Student: Which surface does this antibody Fv cover on its target, a PaaI family thioesterase from Clostridia?

Target: MYIDEIKKRFADDLFATQSAGIVPVEAGEGYAVCRLEINQSHRNAMGGLMGGVVFTLCDFAFAIASNGLDKPYTMTLSSSISFLSQPKGKIVTARADKIKEGRHASFYEVTVTDEFDNIIARALFNGYRISGEEKQG

Starting binder: VH: EVQLVESGGGLVQPGGSLRLSCAASGFTFSDYSMVWVRQAPGKGLEWVAFIRYTEGTTYYADTMKGRFTISRDNSKNTLYLQMNSLRAEDTAVYYCTRPRLTSLLFAVWGQGTLVTVSS VL: DIQMTQSPSSLSASVGDRVTITCSASSSIFEVYWYQQKPGKSPKPWIYRTSNLVSGVPSRFSGSGSGTDFTLTISSLQPEDFATYYCQHSGLSSSTFGQGTKVEIK

The predicted pose of the binder on its target:
């Protein structure tokens, strides 16, 4: 399965996969879905889901969507994230979708929801293709 | 109230064309990807086509590729399915459906529109 | 593409019976979705991510499975559960439904 190869390729992103426990669920051309089961280590002192964990979830989904199984030629250049609500459930899911791919720049949108479809965050990611090889799509 | 309403079905001869419409209301249509699913009489559900909310990227079942075109007009909150070169096996109820934002559970369905391809 | 095969194609059972429907994928998948459809009606989302009930689905329904084999179970069949049930593997670029399991009440 393609998703199994994605899991193998990104397994060494230990901050995402081990420290946070983020799991890739789906991936394809220009998109990825990642999931996180919330536990106590993800919560701040007020009991809320930490923004940094939500951002890590988004960044991991972006990395998969923009790189897939190709060599990692795209890195995060900049991101803007809006934290819109706290989850009411125990699971948060991020979906990254390609907005546009240029010669060197890529633009992705990431939406985060809980299992009840409450919107937790939305983010925009700008990526840069380091190797200079011209890949379309 | 979230609603999807299909229209444009009817009787058409083999080799003919038909355009289905799906009117959406009660939600921000441009935020959602949309899907067509069909069901032949007495048969199961068959995924037909998908259109992404960003870029307008489309995907089709192999059996429909080249004959059907999914499209959308966000200013009219309407999803379309242009069906060309129709065959008897295309006879079905056609549903439009809306997936959830971050998953592909087909959460909202219209009531369907019947397409009959018969000489 | 992933094929989804449901078993049985139909079954007949009495009110109060335990009913199990199976769904087998042609290769390993992460999760399945389930839909209920009554005659003349549109499908309804029923179970998502293998085991999670859609809001409003009675607790007598449950889902389980992993890898290639998934199940939907009704612990005590009720008259309103007469319907056809479809499993689904859903991906962005393609989606596949099982052929359906028709549940009939004796």

Tutor: Mostly exposed strands and adjoining loops. On the heavy chain (HC), Arg52 and Tyr53 meet target Asp97 and Glu109, while Thr102 lies among target Thr93, Arg95, Thr111 and Thr113. The light chain (LC) reaches target Val23, Val25, Tyr31 and Arg35. Numbering is sequential along each chain. All structures and binding outcomes here are computed, and none has been measured.

Student: Is HC Arg100Ser with LC Gly91Asp bad news for binding?

Tutor: Yes, the prediction is worse than for the start. HC Arg100 hydrogen-bonds to the backbone of target Glu115 and rests against Asp117, while LC Gly91 only grazes the target. The candidate has no reliable pose, so neither swap can be singled out.

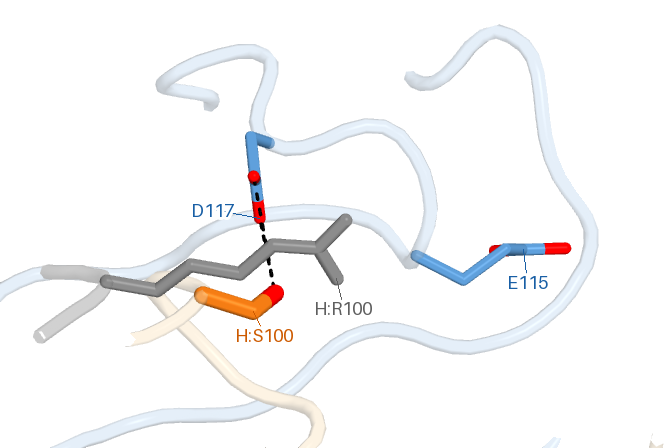
HC Arg100Ser near target Glu115 and Asp117, with the old side chain gray, the new one orange and target residues blue. Only one of the repeated predictions is pictured each time, with dashes for its possible hydrogen bonds; a bond that most other predictions lack is treated as absent in the text.

Student: Is binding lower or higher after HC Arg52Ile and HC Thr102Met?

Tutor: Lower, by prediction, with no dependable pose. Isoleucine cannot keep HC Arg52's salt bridge to target Asp97, and methionine lacks the hydroxyl that HC Thr102 can offer target Thr113. Either loss could matter.

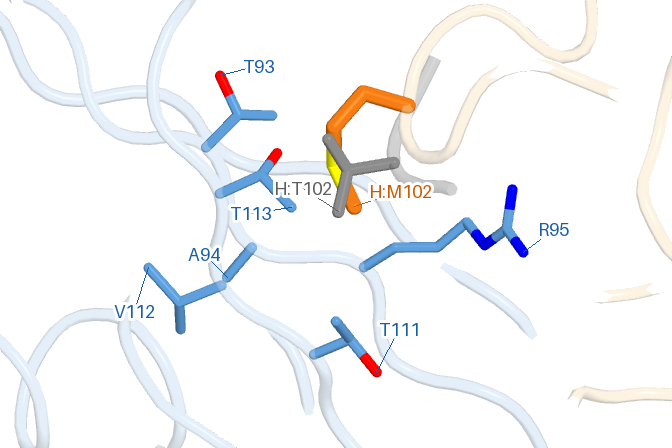
HC Thr102Met among target Thr93, Arg95, Thr111 and Thr113.

Student: Does LC Glu31Val with LC Gly91Asp outperform the start?

Tutor: It does, by a large predicted margin, and becomes the current lead. The pose shifts. LC position 31 trades a salt bridge with target Arg35 for packing on Glu26, where a small neutral side chain plausibly suits better than another acid. LC Asp91 only brushes target Tyr31.

LC Phe30 leaves target Val23 and Val25 for Tyr2, Ile3, Ile6, Glu26 and Ala27, and LC Arg49 pairs with target Glu26. HC Asp31 gains target Ile119 and Arg122, and HC Tyr32 hydrogen-bonds to target Asp117. Both swaps carry forward and share the credit.

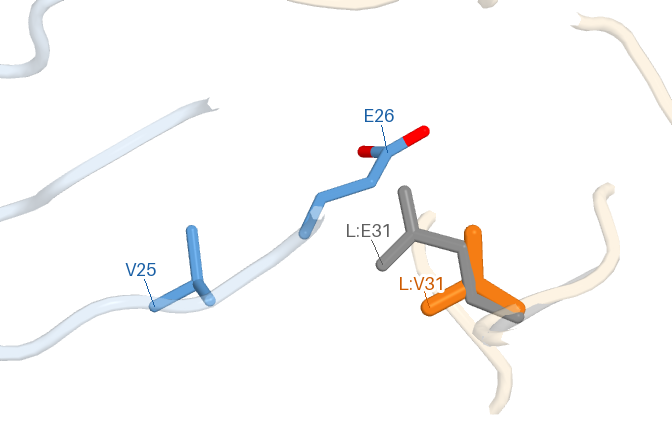
LC Glu31Val near target Val25 and Glu26, with the old binder laid onto the new pose.

Student: Could LC Phe30Trp and LC Leu92Lys cost the current lead some grip?

Tutor: No, the modelled grip stays about the same, and neither is kept. The tryptophan still covers target Ile3 and Ile6 and adds a hydrogen bond to the Ala27 backbone. The lysine moves from target Gly30 and Asp97 to Tyr31 and Lys98, while HC Arg52 loses target Asp97 and Ile99. Gains and losses may cancel.

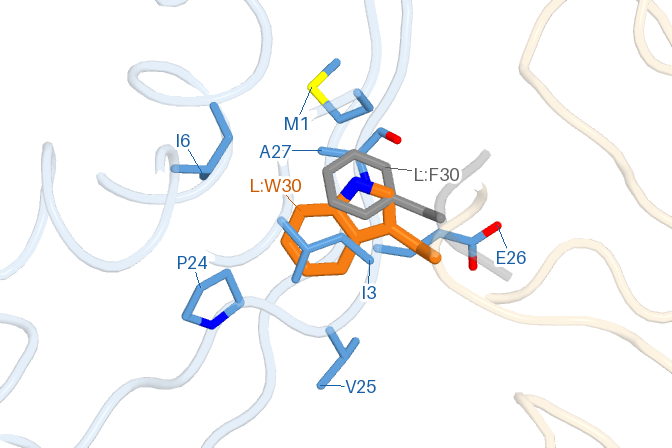
LC Phe30Trp beside target Ile3, Ile6, Val25 and Ala27.

Student: Do HC Tyr53Phe and LC Val31Ala make a weaker binder?

Tutor: Yes, far weaker in the prediction, which settles on no convincing pose. Phenylalanine removes the hydroxyl that HC Tyr53 offers target Glu109 and Arg122, and alanine shrinks the side chain resting on target Glu26. This pair alone cannot tell us which matters.

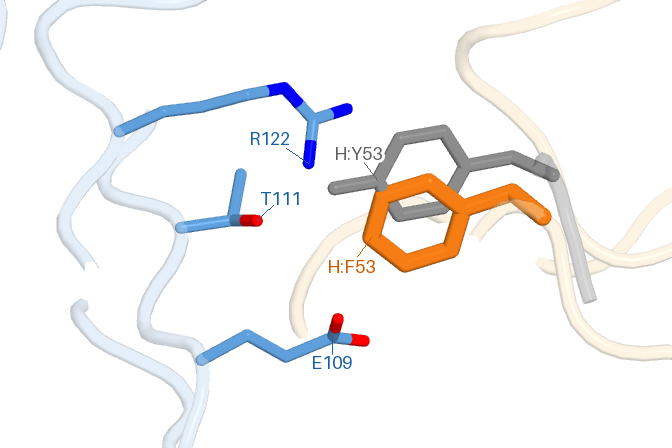
HC Tyr53Phe near target Glu109, Thr111 and Arg122.

Student: Is HC Tyr53Phe with HC Leu104Met bad news?

Tutor: Neither good nor bad, by prediction, so the current lead stays. The ring still lies against target Glu109 and Arg122 without its hydrogen bonds, and methionine covers target Tyr31 and Arg95 as leucine does. The hydroxyl seems dispensable here, casting suspicion on LC Val31Ala in the previous candidate.

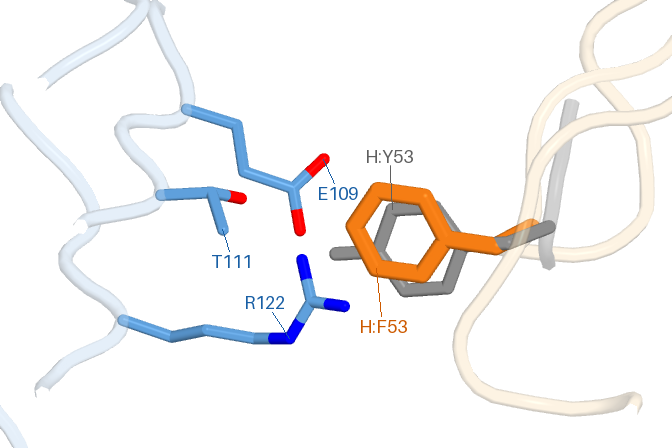
HC Tyr53Phe beside target Glu109, Thr111 and Arg122.

Student: Is binding lower or higher with HC Tyr32Phe and LC Phe30Leu?

Tutor: Much lower, as computed, and the pose is uncertain. The HC swap removes the hydroxyl bonding to target Asp117. The LC swap replaces a broad ring with a smaller, branched group, which may cover target Tyr2, Ile3 and Ile6 poorly.

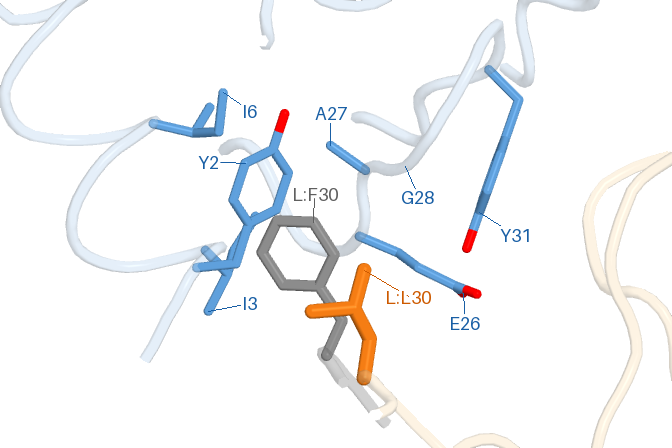
LC Phe30Leu near target Tyr2, Ile3, Ile6 and Ala27.

Student: Does HC Thr102Ile with LC Arg49His outperform the current lead?

Tutor: No, it is predicted to underperform heavily and has no trustworthy pose. Isoleucine brings extra bulk and no hydroxyl to the threonine-rich patch around target Thr113. Histidine, shorter and mostly neutral, is unlikely to preserve LC Arg49's salt bridge with target Glu26.

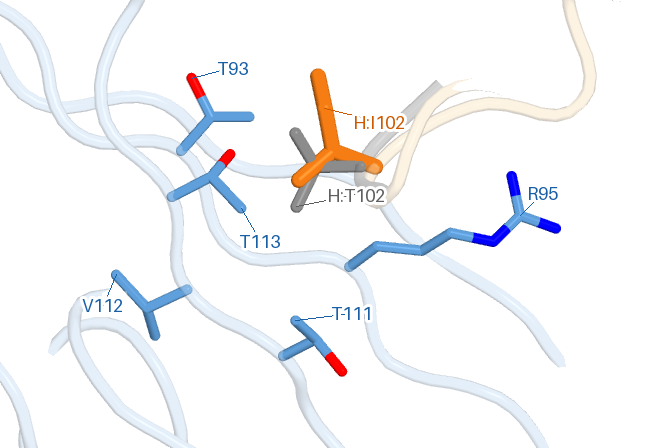
HC Thr102Ile among target Thr93, Arg95, Thr111 and Thr113.

Student: Could HC Arg52Val and HC Arg100His loosen the grip?

Tutor: Yes, the expected grip loosens sharply, with no clear pose. In the current lead, HC Arg52 bridges target Asp97 and Glu109 and lies on Ile99, whereas HC Arg100 only skims target Asp117. That makes valine the likelier cause, though it is not isolated.

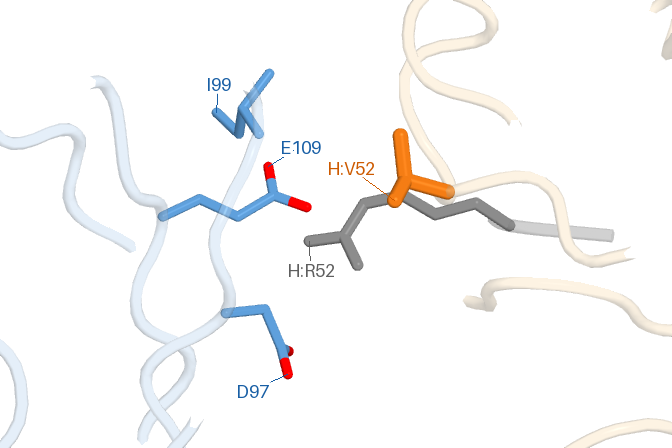
HC Arg52Val near target Asp97, Ile99 and Glu109.

Student: Is the binder weaker with HC Ser103Gly and LC Leu92Ile?

Tutor: Yes, it is predicted to be much weaker. Glycine gains a backbone hydrogen bond to target Arg95, which serine scarcely touches. Isoleucine keeps target Asp97 and exchanges Gly30 for Tyr31. Elsewhere, LC Arg49 loses its salt bridge to target Glu26, and HC Arg52 leaves target Ile99. Those losses, or a floppier loop with glycine, may outweigh the new bond.

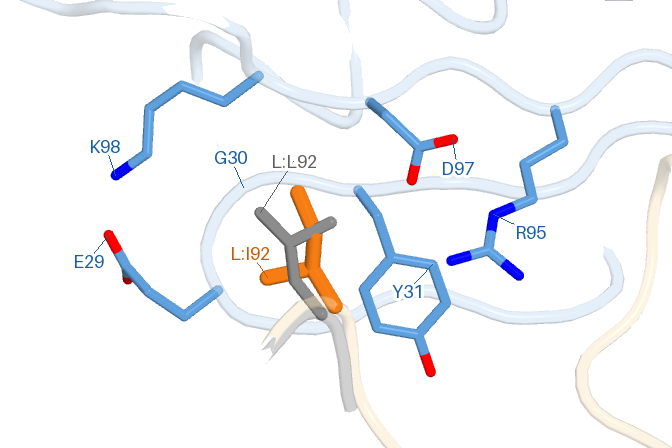
LC Leu92Ile beside target Gly30, Tyr31 and Asp97.

Student: Are LC Phe30Tyr and LC Val31Tyr bad news?

Tutor: Yes, very bad news in the model, which finds no firm pose. One adds a hydroxyl beside target Ile3 and Ile6, and the other puts a large ring where valine meets target Glu26. Since position 30 can accommodate tryptophan, crowding at 31 seems more likely.

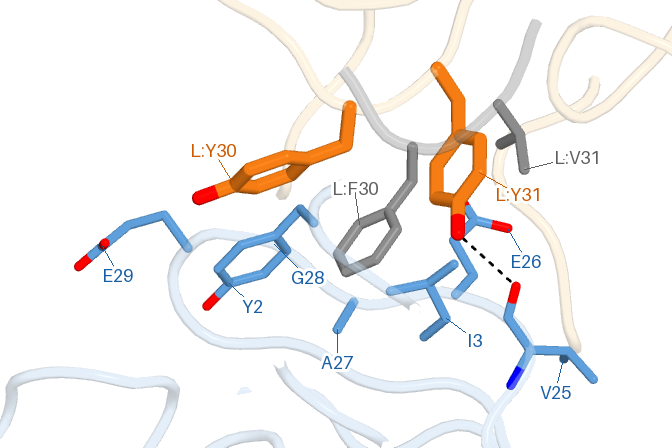
LC Phe30Tyr and LC Val31Tyr near target Ile3, Val25, Glu26 and Ala27.

Student: Is binding lower or higher after HC Thr102Val and LC Arg49Ala?

Tutor: Far lower, by prediction, without a credible pose. Valine matches threonine's shape but cannot offer target Thr113 a side-chain hydrogen bond. Alanine gives up the charge facing target Glu26 and the reach to Val25. The two effects cannot be separated.

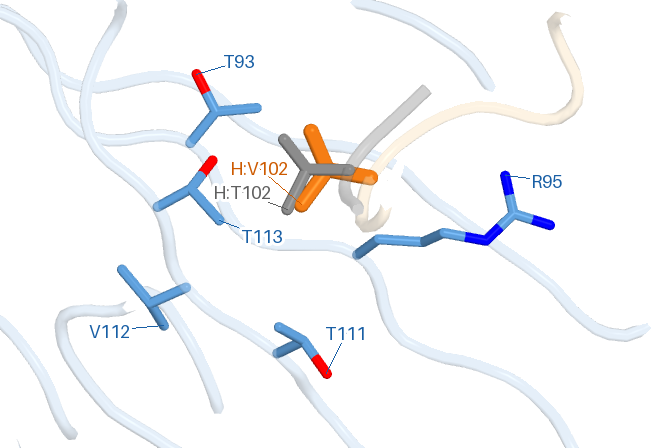
HC Thr102Val among target Thr93, Arg95, Thr111 and Thr113.

Student: Does HC Tyr32Phe with HC Leu101Met beat the current lead?

Tutor: No, its computed binding falls short. Phenylalanine loses the hydrogen bond to target Asp117 and finds no lasting contact. Methionine keeps target Thr113 and Ile119 and adds Thr111, but lacks leucine's packing and backbone bond at Asp117. HC Asp31 also leaves target Ile119, so this edge appears looser.

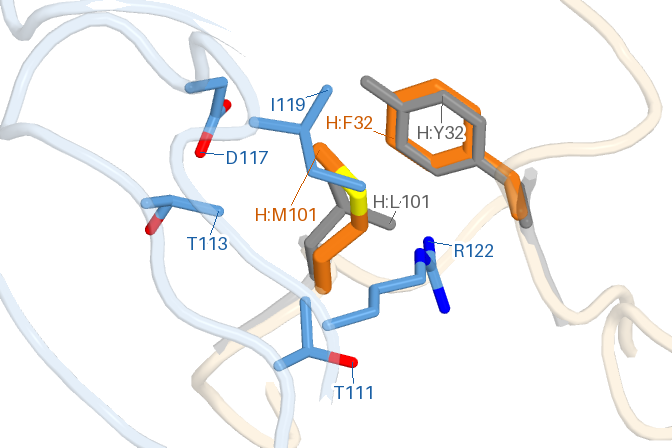
HC Leu101Met and HC Tyr32Phe near target Thr113, Asp117 and Ile119.

Student: Could HC Asp31Glu and LC Arg49Glu cost some grip?

Tutor: Yes, the modelled grip loosens. HC Glu31 stays on target Ile119 but loses the backbone bond to Arg122. LC Glu49 stays on target Val25 and switches its salt bridge from Glu26 to Arg35. An acid so near target Glu26 may offset that new pairing.

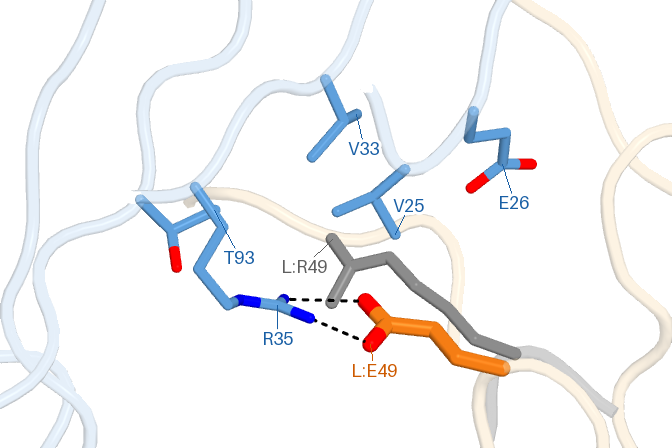
LC Arg49Glu near target Val25, Glu26 and Arg35.

Student: Do LC Phe30Leu and LC Leu92Val weaken the binder?

Tutor: Yes, greatly, according to the prediction, and no pose is well supported. Valine shortens the side chain lying on target Gly30 and Asp97. Both candidates with LC Leu30 fare poorly, suggesting that the patch around target Ile3 prefers a ring, although each carries another swap.

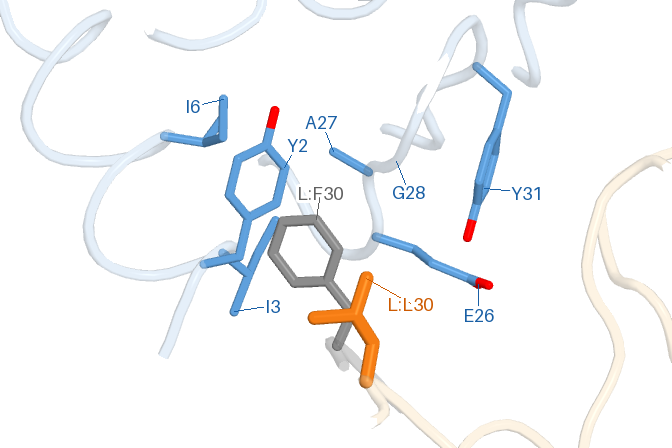
LC Phe30Leu near target Tyr2, Ile3, Ile6 and Ala27.

Student: Is LC Phe30Asp with LC Leu92Ile bad news?

Tutor: Yes, predicted binding drops. Aspartate replaces the ring's broad packing with a hydrogen bond to the backbone of target Ile3, probably a poor trade on a greasy surface. Isoleucine retains only target Asp97, and HC Arg52 leaves target Ile99. The contacts do not explain why this drop is milder than those with LC Leu30.

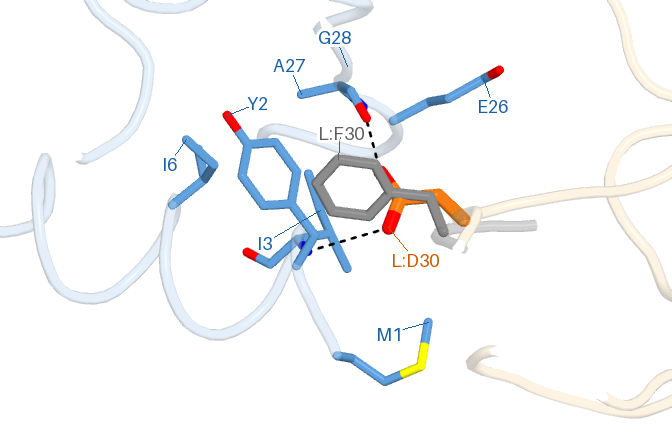
LC Phe30Asp beside target Tyr2, Ile3 and Ile6.

Student: Is binding lower or higher after HC Glu55Gly and HC Arg100Ser?

Tutor: Higher, by prediction, and both swaps carry forward. HC position 55 has no stable contact before or after, and position 100 goes from grazing target Asp117 to grazing Arg95. HC Ser103 gains a backbone bond to target Arg95. Yet HC Tyr32, Arg52 and Tyr53 lose polar links to target Asp117, Asp97 and Arg122 respectively, so the contacts hardly explain the gain. HC Arg100Ser appears in a losing candidate earlier, so its effect may depend on the pose or the accompanying swap.

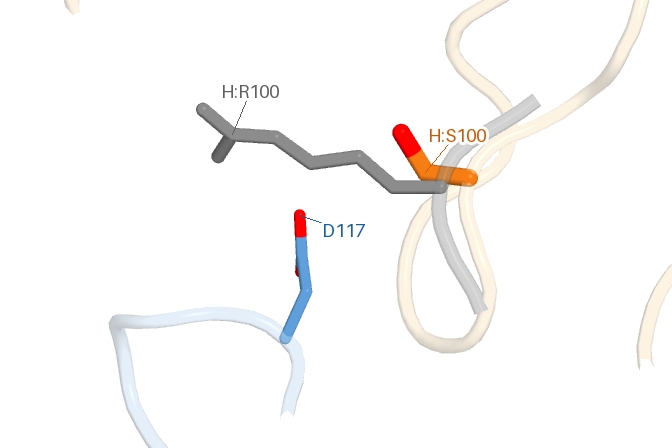
HC Arg100Ser near target Asp117.

Student: Which design is best overall?

Tutor: That one, combining HC Glu55Gly and Arg100Ser with LC Glu31Val and Gly91Asp. It is predicted to bind far better than the start, with a confidently modelled interface.

Final binder: VH: EVQLVESGGGLVQPGGSLRLSCAASGFTFSDYSMVWVRQAPGKGLEWVAFIRYTGGTTYYADTMKGRFTISRDNSKNTLYLQMNSLRAEDTAVYYCTRPSLTSLLFAVWGQGTLVTVSS VL: DIQMTQSPSSLSASVGDRVTITCSASSSIFVVYWYQQKPGKSPKPWIYRTSNLVSGVPSRFSGSGSGTDFTLTISSLQPEDFATYYCQHSDLSSSTFGQGTKVEIK

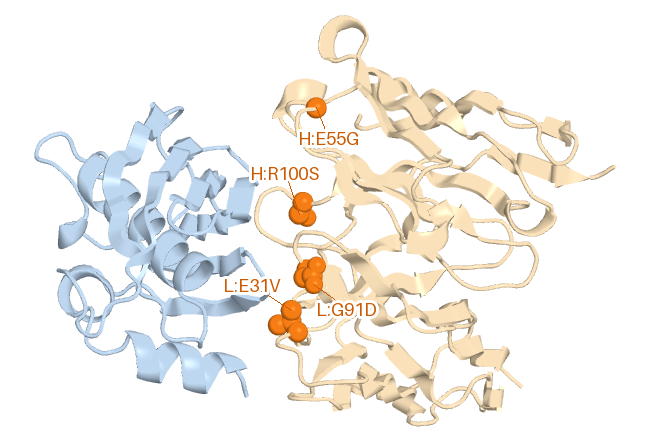
The final complex, with the target pale blue, the binder pale orange and side chains that differ from the start as orange spheres.

Student: What does this target want from a binder?

Tutor: The swaps come in pairs, so preferences at single positions are inferences. On the LC, the predictions favor Phe or Trp at 30 against target Ile3 and Ile6, valine at 31 on target Glu26, and arginine at 49 to pair with that acid. Leucine at 92 suits the surface around target Asp97.

On the HC, they favor arginine at 52 and an aromatic ring at 53 by target Glu109, leucine at 101 on target Ile119, and threonine at 102 bonding to target Thr113. Leucine or methionine at 104 covers target Tyr31 and Arg95.

They disfavor leucine or aspartate at LC 30, alanine or tyrosine at LC 31, loss of the positive charge at LC 49 or HC 52, and nonpolar replacements for HC Thr102.